Mutating a minibinder against a GAF domain-containing protein

A phenylalanine stands out at this site on the GAF domain-containing protein of Rhizocola hellebori. It sits on a strand beside a helix rich in alanine, leucine and arginine, with acidic residues nearby.

Target sequence: MSARQLVEADGATFVALDGEKCFYADEDSISPLWKGERFPVEHCIGGWAMTHQQTAVVPDIRLDDRITQSFYARTFVRSLVMVPIDVPAPVSAVGVYWSRVRRATDEEVTRLIRLAEAAGQALHRIAPPREGS

Starting binder sequence: MSDDFDDALDDVLDDALEELRKLRKKNKKISEKLVDDIKDALKYILDTMKEILRDDDDDDGSLVSILLGVFLIVFRIMLKRIEIAVEEEEEEE

Backbone model:
């Protein structure tokens, strides 16, 4: 039994910048989203959040011009919050998703930003060496 | 009520630390320093979650589920980074 069944969570993703693409590196979701997929940065909300160095609050995906509708057509997602990690130079983001139209409160967004900051600090401590060291 | 969530989060941390221990046994090149850094990182995230939940006067459960989901994702990313680092060392040999 996954932790999601113990609490009412619809979905979350970790999105990483990979060149000019967004890579959906992992997810924890009631049904499949985009884990393992790559999309052009300009076509995904994670790319928007990282490029603008801003949290995207999307209360209704059907009403937000930043949303590529075809990516969401077969998903449960109706609302989301996408939080970039490591502002002012974000190369990853965490997305959280609901199956209903929903406006996250300022307090909820602030708490998600605090968690994303902690995640960024944690990931920097254990980042493996990369090419060019 | 918030004490119940603190206990549940401590249990999640304990499970994550056990998975890390198993990974280290499988991957003998994982250093003690890397293990300690990961333990510290996991505790930092968990402590942040506990602070967020203490500040919330209205504990309706939806925030808890989101925070827990994010914690689990970050933990799996950390494990994947360890596996990649081990694979890169094997390729250099």
């Amino acid at each position: 039994m996954s932790a999601r069944q113990l609490v009412e969570a619809d979905g979350a993703t970790f999105v990483a910048l990979d060149g000019e693409k967004c890579f959906y590196a992992d997810e924890d979701s009631i049904s499949p989203l985009w884990k393992g997929e790559r999309f052009p940065v300009e076509h995904c909300i994670g790319g928007w959040a990282m490029t603008h160095q801003q949290t995207a609050v999307v209360p209704d995906i059907r009403l937000d011009d930043r949303i590529t509708q075809s990516f969401y057509a077969r998903t449960f997602v109706r609302s989301l919050v996408m939080v970039p990690i490591d502002v002012p130079a974000p190369v990853s983001a965490v997305g959280v998703y609901w199956s209903r139209v929903r406006r996250a409160t300022d307090e909820e967004v602030t708490r998600l930003i605090r968690l994303a900051e902690a995640a960024g600090q944690a990931l920097h401590r254990i980042a493996p060496p990369r090419e060019g060291s | 009520m918030s004490d119940d969530f603190d206990d549940a989060l401590d249990d999640v941390l304990d499970d994550a630390l056990e998975e890390l221990r198993k990974l280290r046994k499988k991957n003998k090149k994982i250093s003690e320093k890397l293990v300690d850094d990961i333990k510290d990182a996991l505790k930092y995230i968990l402590d942040t979650m506990k602070e967020i939940l203490r500040d919330d006067d209205d504990d309706d459960g939806s925030l808890v589920s989101i925070l827990l989901g994010v914690f689990l994702i970050v933990f799996r990313i950390m494990l994947k980074r360890i596996e990649i680092a081990v694979e890169e060392e094997e390729e250099e040999e």

The 93-residue binder meets the target mainly through its second and third helices. All structures and effects here are computed rather than measured, and each outcome reflects how a predicted interface is rated. Every variant is made from the running best and compared with it.

1. What happens with D40N in binder helix 2 and R81A in helix 3? The variant scores below the starting design, which remains the running best. Asp40 only grazes target Arg125, whereas Asn40 makes a backbone hydrogen bond with it. Arg81 rests against target Leu123 and hydrogen-bonds to its backbone, but Ala81 keeps no steady contact. That loss may outweigh the gain, though neither mutation is tested alone.

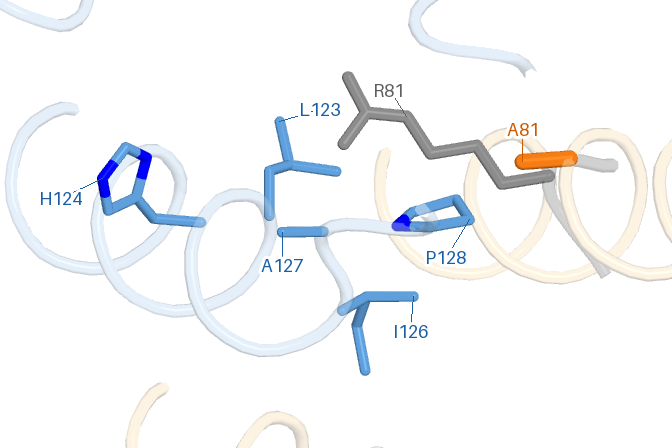
R81A is shown near target Leu123, Ile126 and Pro128, with the old side chain gray, the new one orange and target residues blue. Here and below, any dashes link polar atoms that lie close in one sampled model; the text goes by what most predictions agree on, which may be fewer bonds.

2. How does the binder fare with S65E and I73W, both in helix 3? It scores far below the running best, and both are dropped. Ser65 originally touches target Val7, while Ile73 lies across the strand residues Ala12, Thr13, Phe14, Glu27 and Asp28. The variant cannot be placed reliably, so its contacts are unknown. Tryptophan may be too large for that surface, but the glutamate could also contribute.

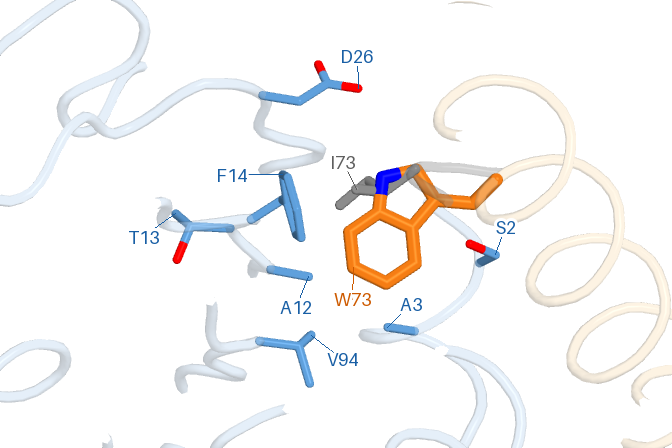
I73W is shown with target Ala12, Thr13, Phe14 and Asp26.

3. What does L72R do in helix 3? This variant scores above the running best and replaces it. Leucine and arginine alike only brush target Asp28, and binder Leu34 loses its contact with target Ile126, so the contacts do not explain the gain. A positive charge may simply suit this acidic neighborhood better than a hydrophobic side chain.

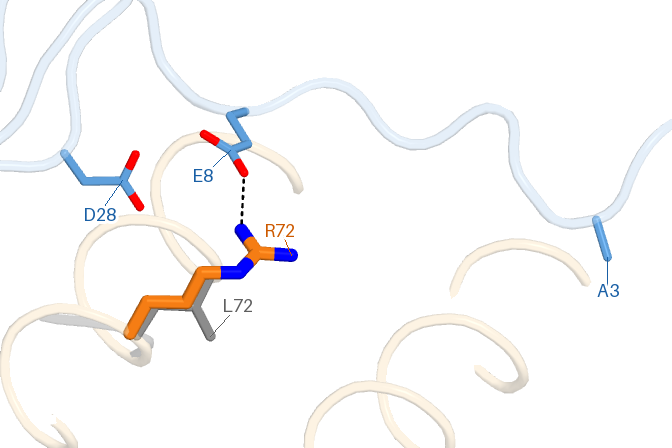
L72R is shown with target Ala3, Glu8 and Asp28.

4. What follows from A41Y in helix 2? The result scores below the running best, so alanine stays. Ala41 sits against target Ala122. Tyrosine keeps that contact and reaches Ile126, while farther away binder Asp60 comes near the like charge of target Glu108. One reading is that a large ring shifts the way the helices meet, at a cost the added contact does not repay.

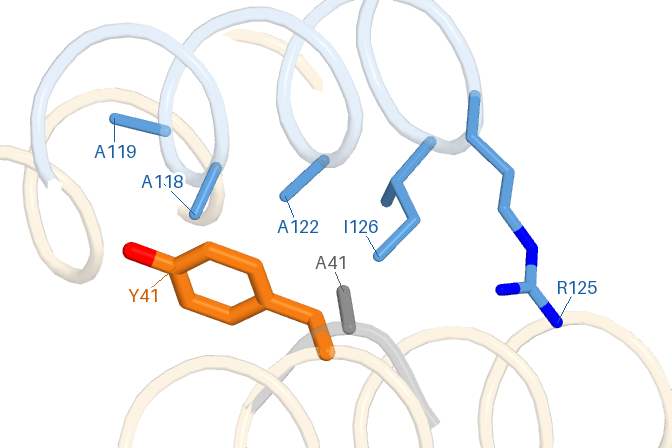
A41Y is shown with target Ala122, Arg125 and Ile126.

5. Where do D4M in helix 1 and V74D in helix 3 leave the design? They put it far below the running best, and neither is kept. Asp4 has no lasting contact with the target, whereas Val74 nestles against target Ala119 and Leu123. No dependable binding arrangement emerges for the variant. Burying a charge among nonpolar side chains is costly, which makes V74D the likelier cause, although the pairing leaves that unproven.

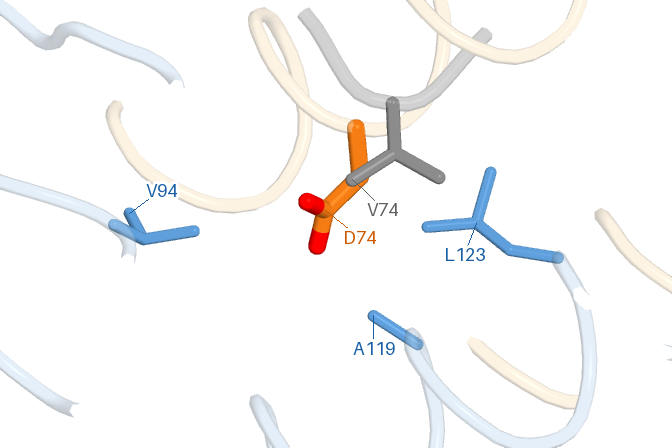
V74D is shown with target Val94, Ala119 and Leu123.

6. What is the effect of K80F in helix 3? The variant scores far below the running best and is discarded. Lys80 donates a hydrogen bond to the backbone of target Ala25. Phenylalanine has no side-chain donor and finds no stable contact in exchange. The lost bond, and perhaps the loss of positive charge near target Asp26, could account for the drop.

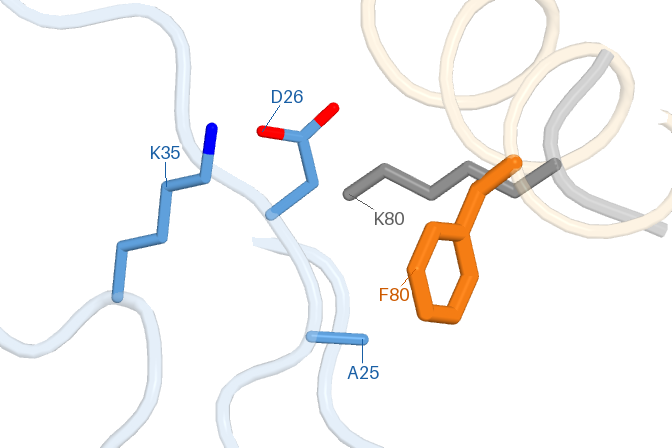
K80F is shown with target Ala25, Asp26 and Lys35.

7. How does V74I in helix 3 compare? It scores about level with the running best, which keeps its valine. Isoleucine preserves the contacts with target Ala119 and Leu123 and also reaches Phe14. The site appears to accept a slightly larger branched hydrophobic residue without rewarding the extra contact.

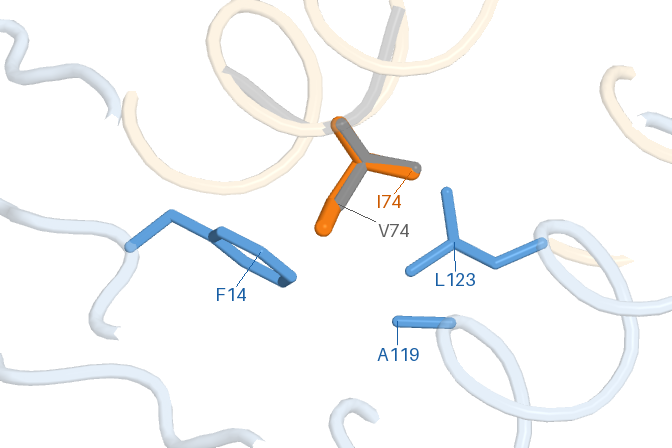
V74I is shown with target Phe14, Ala119 and Leu123.

8. What comes of combining A41W and M49Y in helix 2? The pair scores far below the running best and is set aside. Where Ala41 fits against target Ala122, tryptophan only skims Ala122 and Arg125. Tyr49 touches target Leu115 as methionine does, and binder Asp55 loses its backbone hydrogen bond with target Arg111. Together with A41Y, this suggests little room for a ring at position 41, though M49Y may share the responsibility.

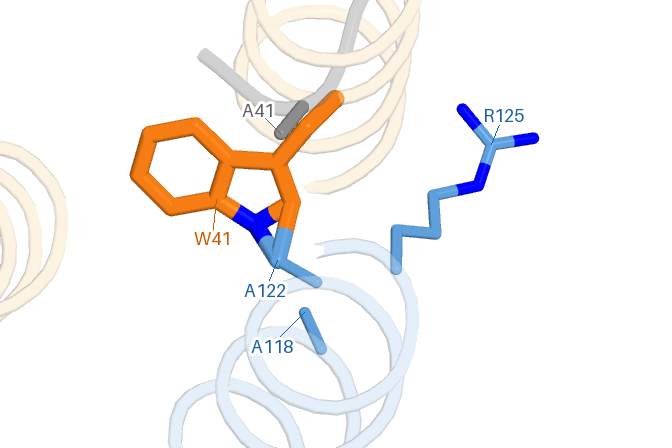
A41W is shown with target Ala118, Ala122 and Arg125.

9. How do Y44L in helix 2 and S65E in helix 3 perform together? The variant scores roughly even with the running best, and neither mutation is adopted. Tyr44 contacts target Ala118 and Gln121 and hydrogen-bonds to the latter, while leucine keeps only a nonpolar contact with Gln121. Glu65 gives up serine's hydrogen bond to the backbone of target Val7 and brings a like charge next to Glu8. These apparent costs hardly register. Since S65E is tolerated here, I73W becomes the stronger suspect in variant 2.

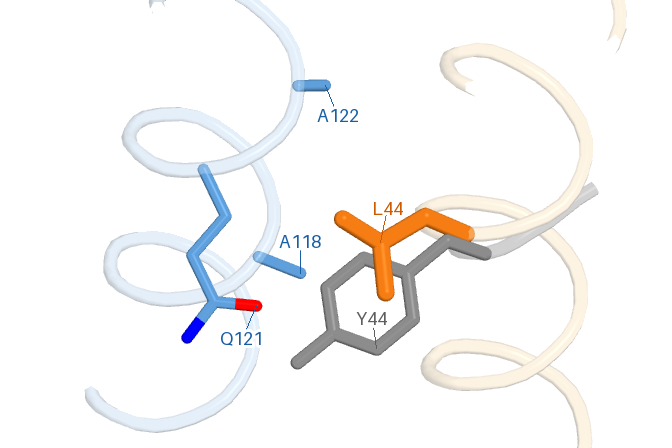
Y44L is shown with target Ala118, Gln121 and Ala122.

10. What does V70A do in helix 3? It scores far below the running best, so valine is retained. Val70 bridges target Val94 on a strand and Leu115 on a helix, whereas alanine scarcely reaches Leu115. Other contacts rearrange, with binder Leu67 gaining target Leu112 and binder Ile66 losing target Ala9. The smaller side chain probably leaves a gap in the hydrophobic center of the interface.

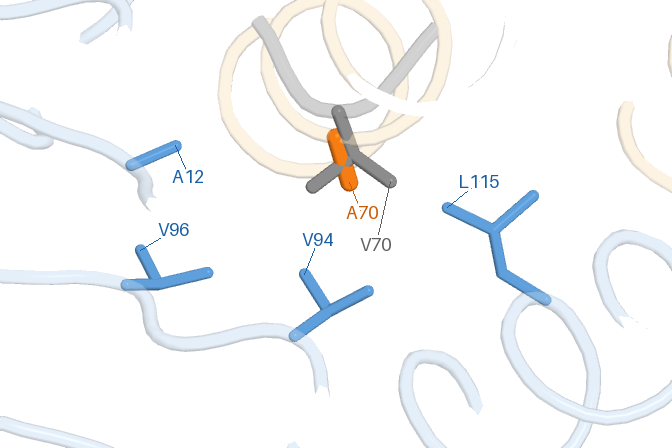
V70A is shown with target Ala12, Val94, Val96 and Leu115.

11. What happens with L63F, early in helix 3? The variant scores above the running best and takes its place, carrying L72R along. Leu63 touches only target Arg111, but phenylalanine spreads over Glu108, Arg111 and Leu112. The ring plausibly covers both the leucine and the nonpolar stems of the charged residues. Binder Ala41 also gains target Arg125, and the improvement comes despite lost hydrogen bonds from binder Tyr44 and Asp55.

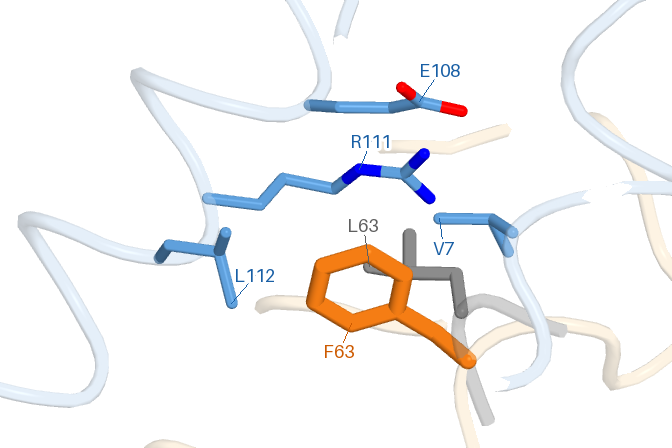
L63F is shown with target Val7, Glu108, Arg111 and Leu112.

12. How does the design respond to V70L in helix 3? It scores below the running best, and the mutation is left behind. Val70 now rests on target Leu115, while leucine reaches Ala12 and Val94 as well. Binder Ile45 moves from target Ala119 to Ala122, hinting at a shifted fit. With alanine also scoring lower, position 70 seems to need valine's particular size and shape.

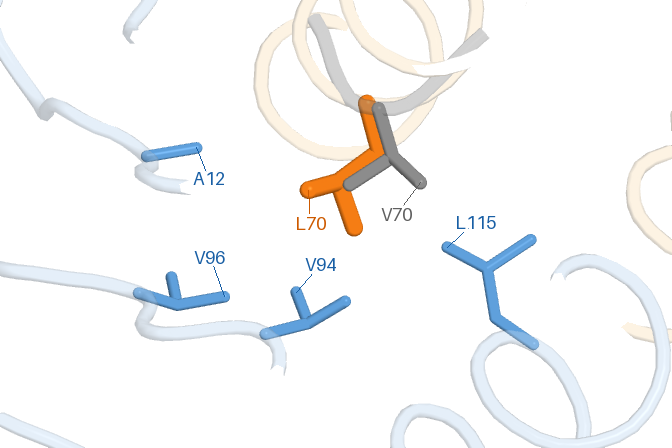
V70L is shown with target Ala12, Val94, Val96 and Leu115.

13. What is the outcome of R72H in helix 3? Histidine scores below the running best, so arginine stays. In the current design Arg72 forms a salt bridge with target Asp28, which the shorter, mostly neutral histidine only grazes. Binder Arg81 also loses touch with target Pro129. Arginine has outscored both leucine and histidine here, consistent with a preference for a long, positively charged side chain.

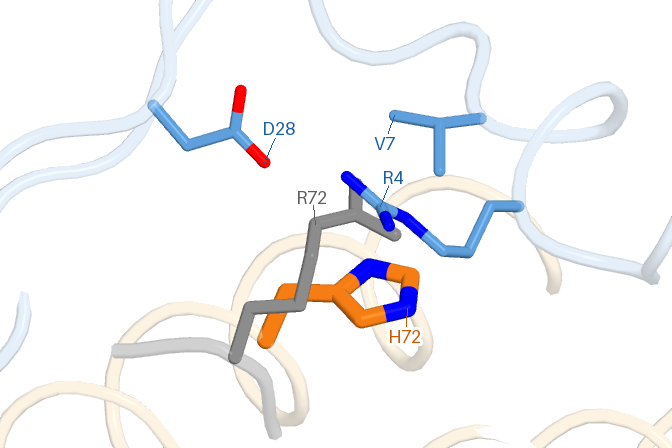
R72H is shown with target Arg4, Val7 and Asp28.

14. What if R72H is paired with its neighbor I73Y? The combination scores far below the running best and is not kept. Before the change, Arg72 pairs with target Asp28, and Ile73 covers target Ala12 to Phe14 and Asp26 to Asp28. Afterward, the binder has no trustworthy placement. R72H alone costs less, so tyrosine appears to add to the damage, perhaps by crowding the strands, as tryptophan may have done.

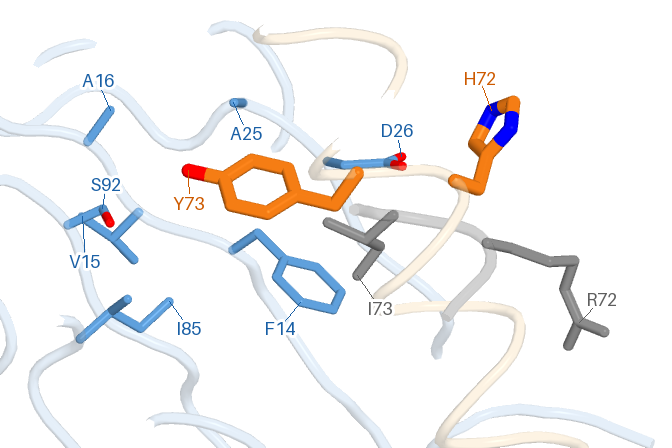
I73Y and R72H are shown with target Phe14, Ala16, Ala25 and Asp26.

15. Where does V74M in helix 3 land? It scores below the running best, and valine remains. Methionine adds target Phe14 to valine's partners, Ala119 and Leu123. However, binder Ile77 loses its contact with Leu123, and binder Arg81 loses its hydrogen bond to that residue's backbone. Isoleucine reaches Phe14 without lowering the score, so methionine's longer, unbranched chain may be what disturbs its neighbors.

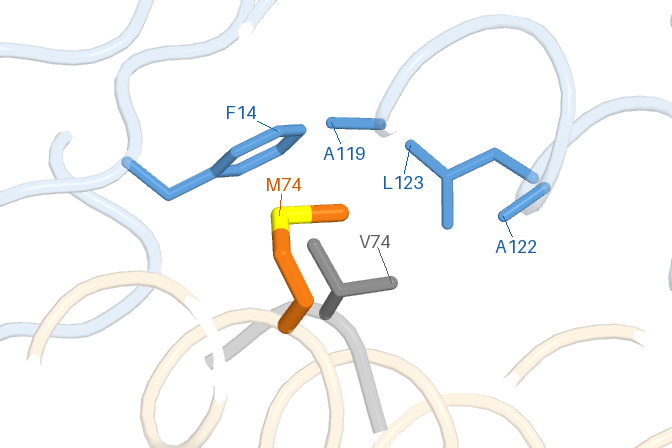
V74M is shown with target Phe14, Ala119, Ala122 and Leu123.

16. What results from V70A together with I77V in helix 3? The variant scores far below the running best, and both mutations are discarded. Ala70 trades valine's firm contact with target Leu115 for glancing ones with Val94 and Leu115. Ile77 spans target Phe14 and Leu123, but Val77 reaches only Phe14, and binder Val74 also loses Leu123. V70A has already caused a large drop alone, so the effect of I77V remains uncertain.

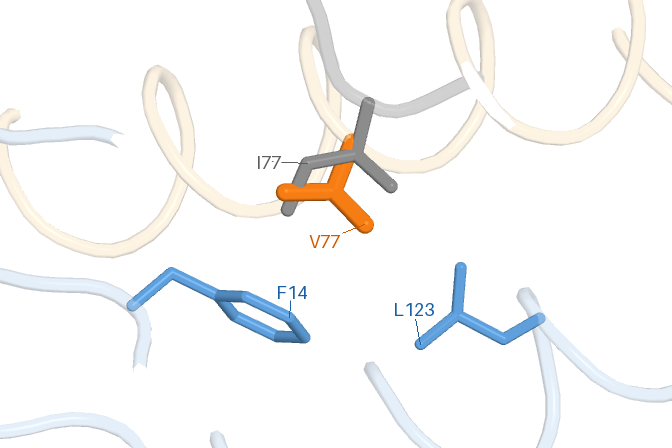
I77V is shown with target Phe14 and Leu123.

17. How does D37E in helix 2 fare? Its score is about the same as that of the running best, which stands. Aspartate brushes target Arg125, and the longer glutamate brushes Ile126 too, without forming a salt bridge. Binder Arg81 loses target Pro129. Position 37 seems too peripheral for this conservative change to matter.

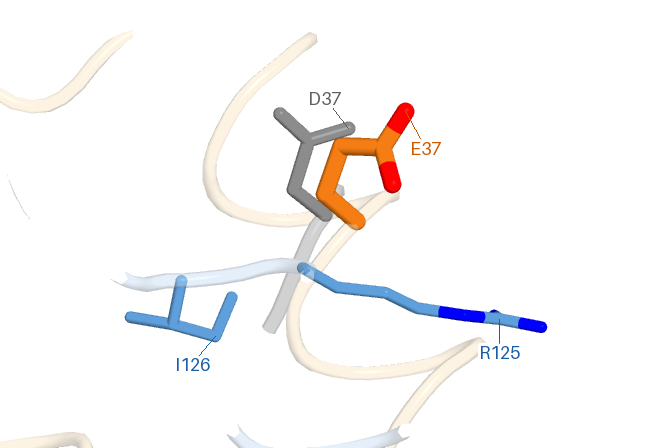
D37E is shown with target Arg125 and Ile126.

18. What do T48V in helix 2 and G69R in helix 3 do together? They score above the running best, and both are kept. Val48 retains threonine's contact with target Ala118 and adds Arg114. Gly69 hardly meets target Asp28, whereas Arg69 forms a salt bridge with it, hydrogen-bonds to the backbones of Ala9 and Asp28, and lies along Asp10, Gly11, Ala12 and Ser29. Binder Ser65 also gains a hydrogen bond to the Ala9 backbone. The arginine's network is an appealing explanation, but neither mutation is isolated.

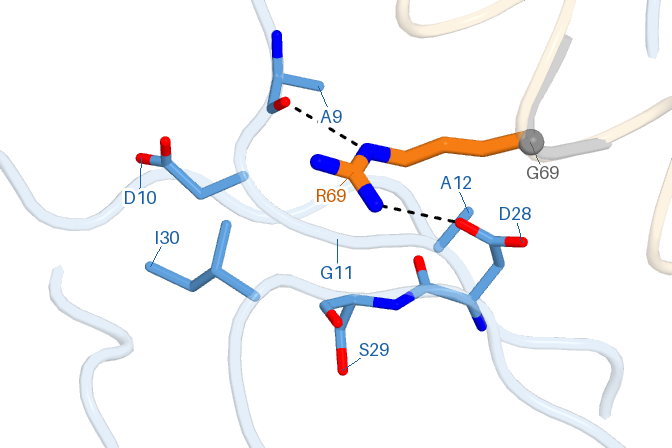
G69R is shown with target Ala9, Asp10, Gly11, Ala12, Asp28 and Ser29.

The best design overall carries T48V, L63F, G69R and L72R. It scores far above the start, and its interface is predicted with confidence.

Final binder sequence: MSDDFDDALDDVLDDALEELRKLRKKNKKISEKLVDDIKDALKYILDVMKEILRDDDDDDGSFVSILLRVFRIVFRIMLKRIEIAVEEEEEEE

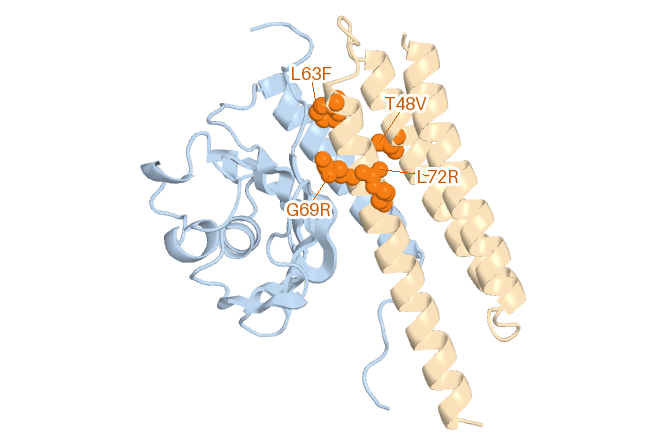
The final complex is shown with the target pale blue, the binder pale orange and the side chains that differ from the start as orange spheres.

For this target, the predictions favor a closely fitted hydrophobic center on binder helix 3. That means valine at 70 against target Leu115, valine or isoleucine at 74 against Ala119 and Leu123, and isoleucine at 73 and 77 beside Phe14. An aromatic ring suits position 63, by target Arg111 and Leu112. On helix 2, they favor a small residue at 41 opposite target Ala122, with valine at 48 part of the best combination.

Around that center, they favor positive charges and hydrogen-bond donors: arginine at 72 and probably 69 facing target Asp28, lysine at 80, and probably arginine at 81 by the Leu123 backbone. They disfavor shrinking or enlarging Val70, methionine at 74 and rings at 41 or 80. On evidence from paired mutations, rings at 73 and a negative charge at 74 are also best avoided. Extra contacts alone are a poor guide, since several larger side chains touch more of the target yet score lower.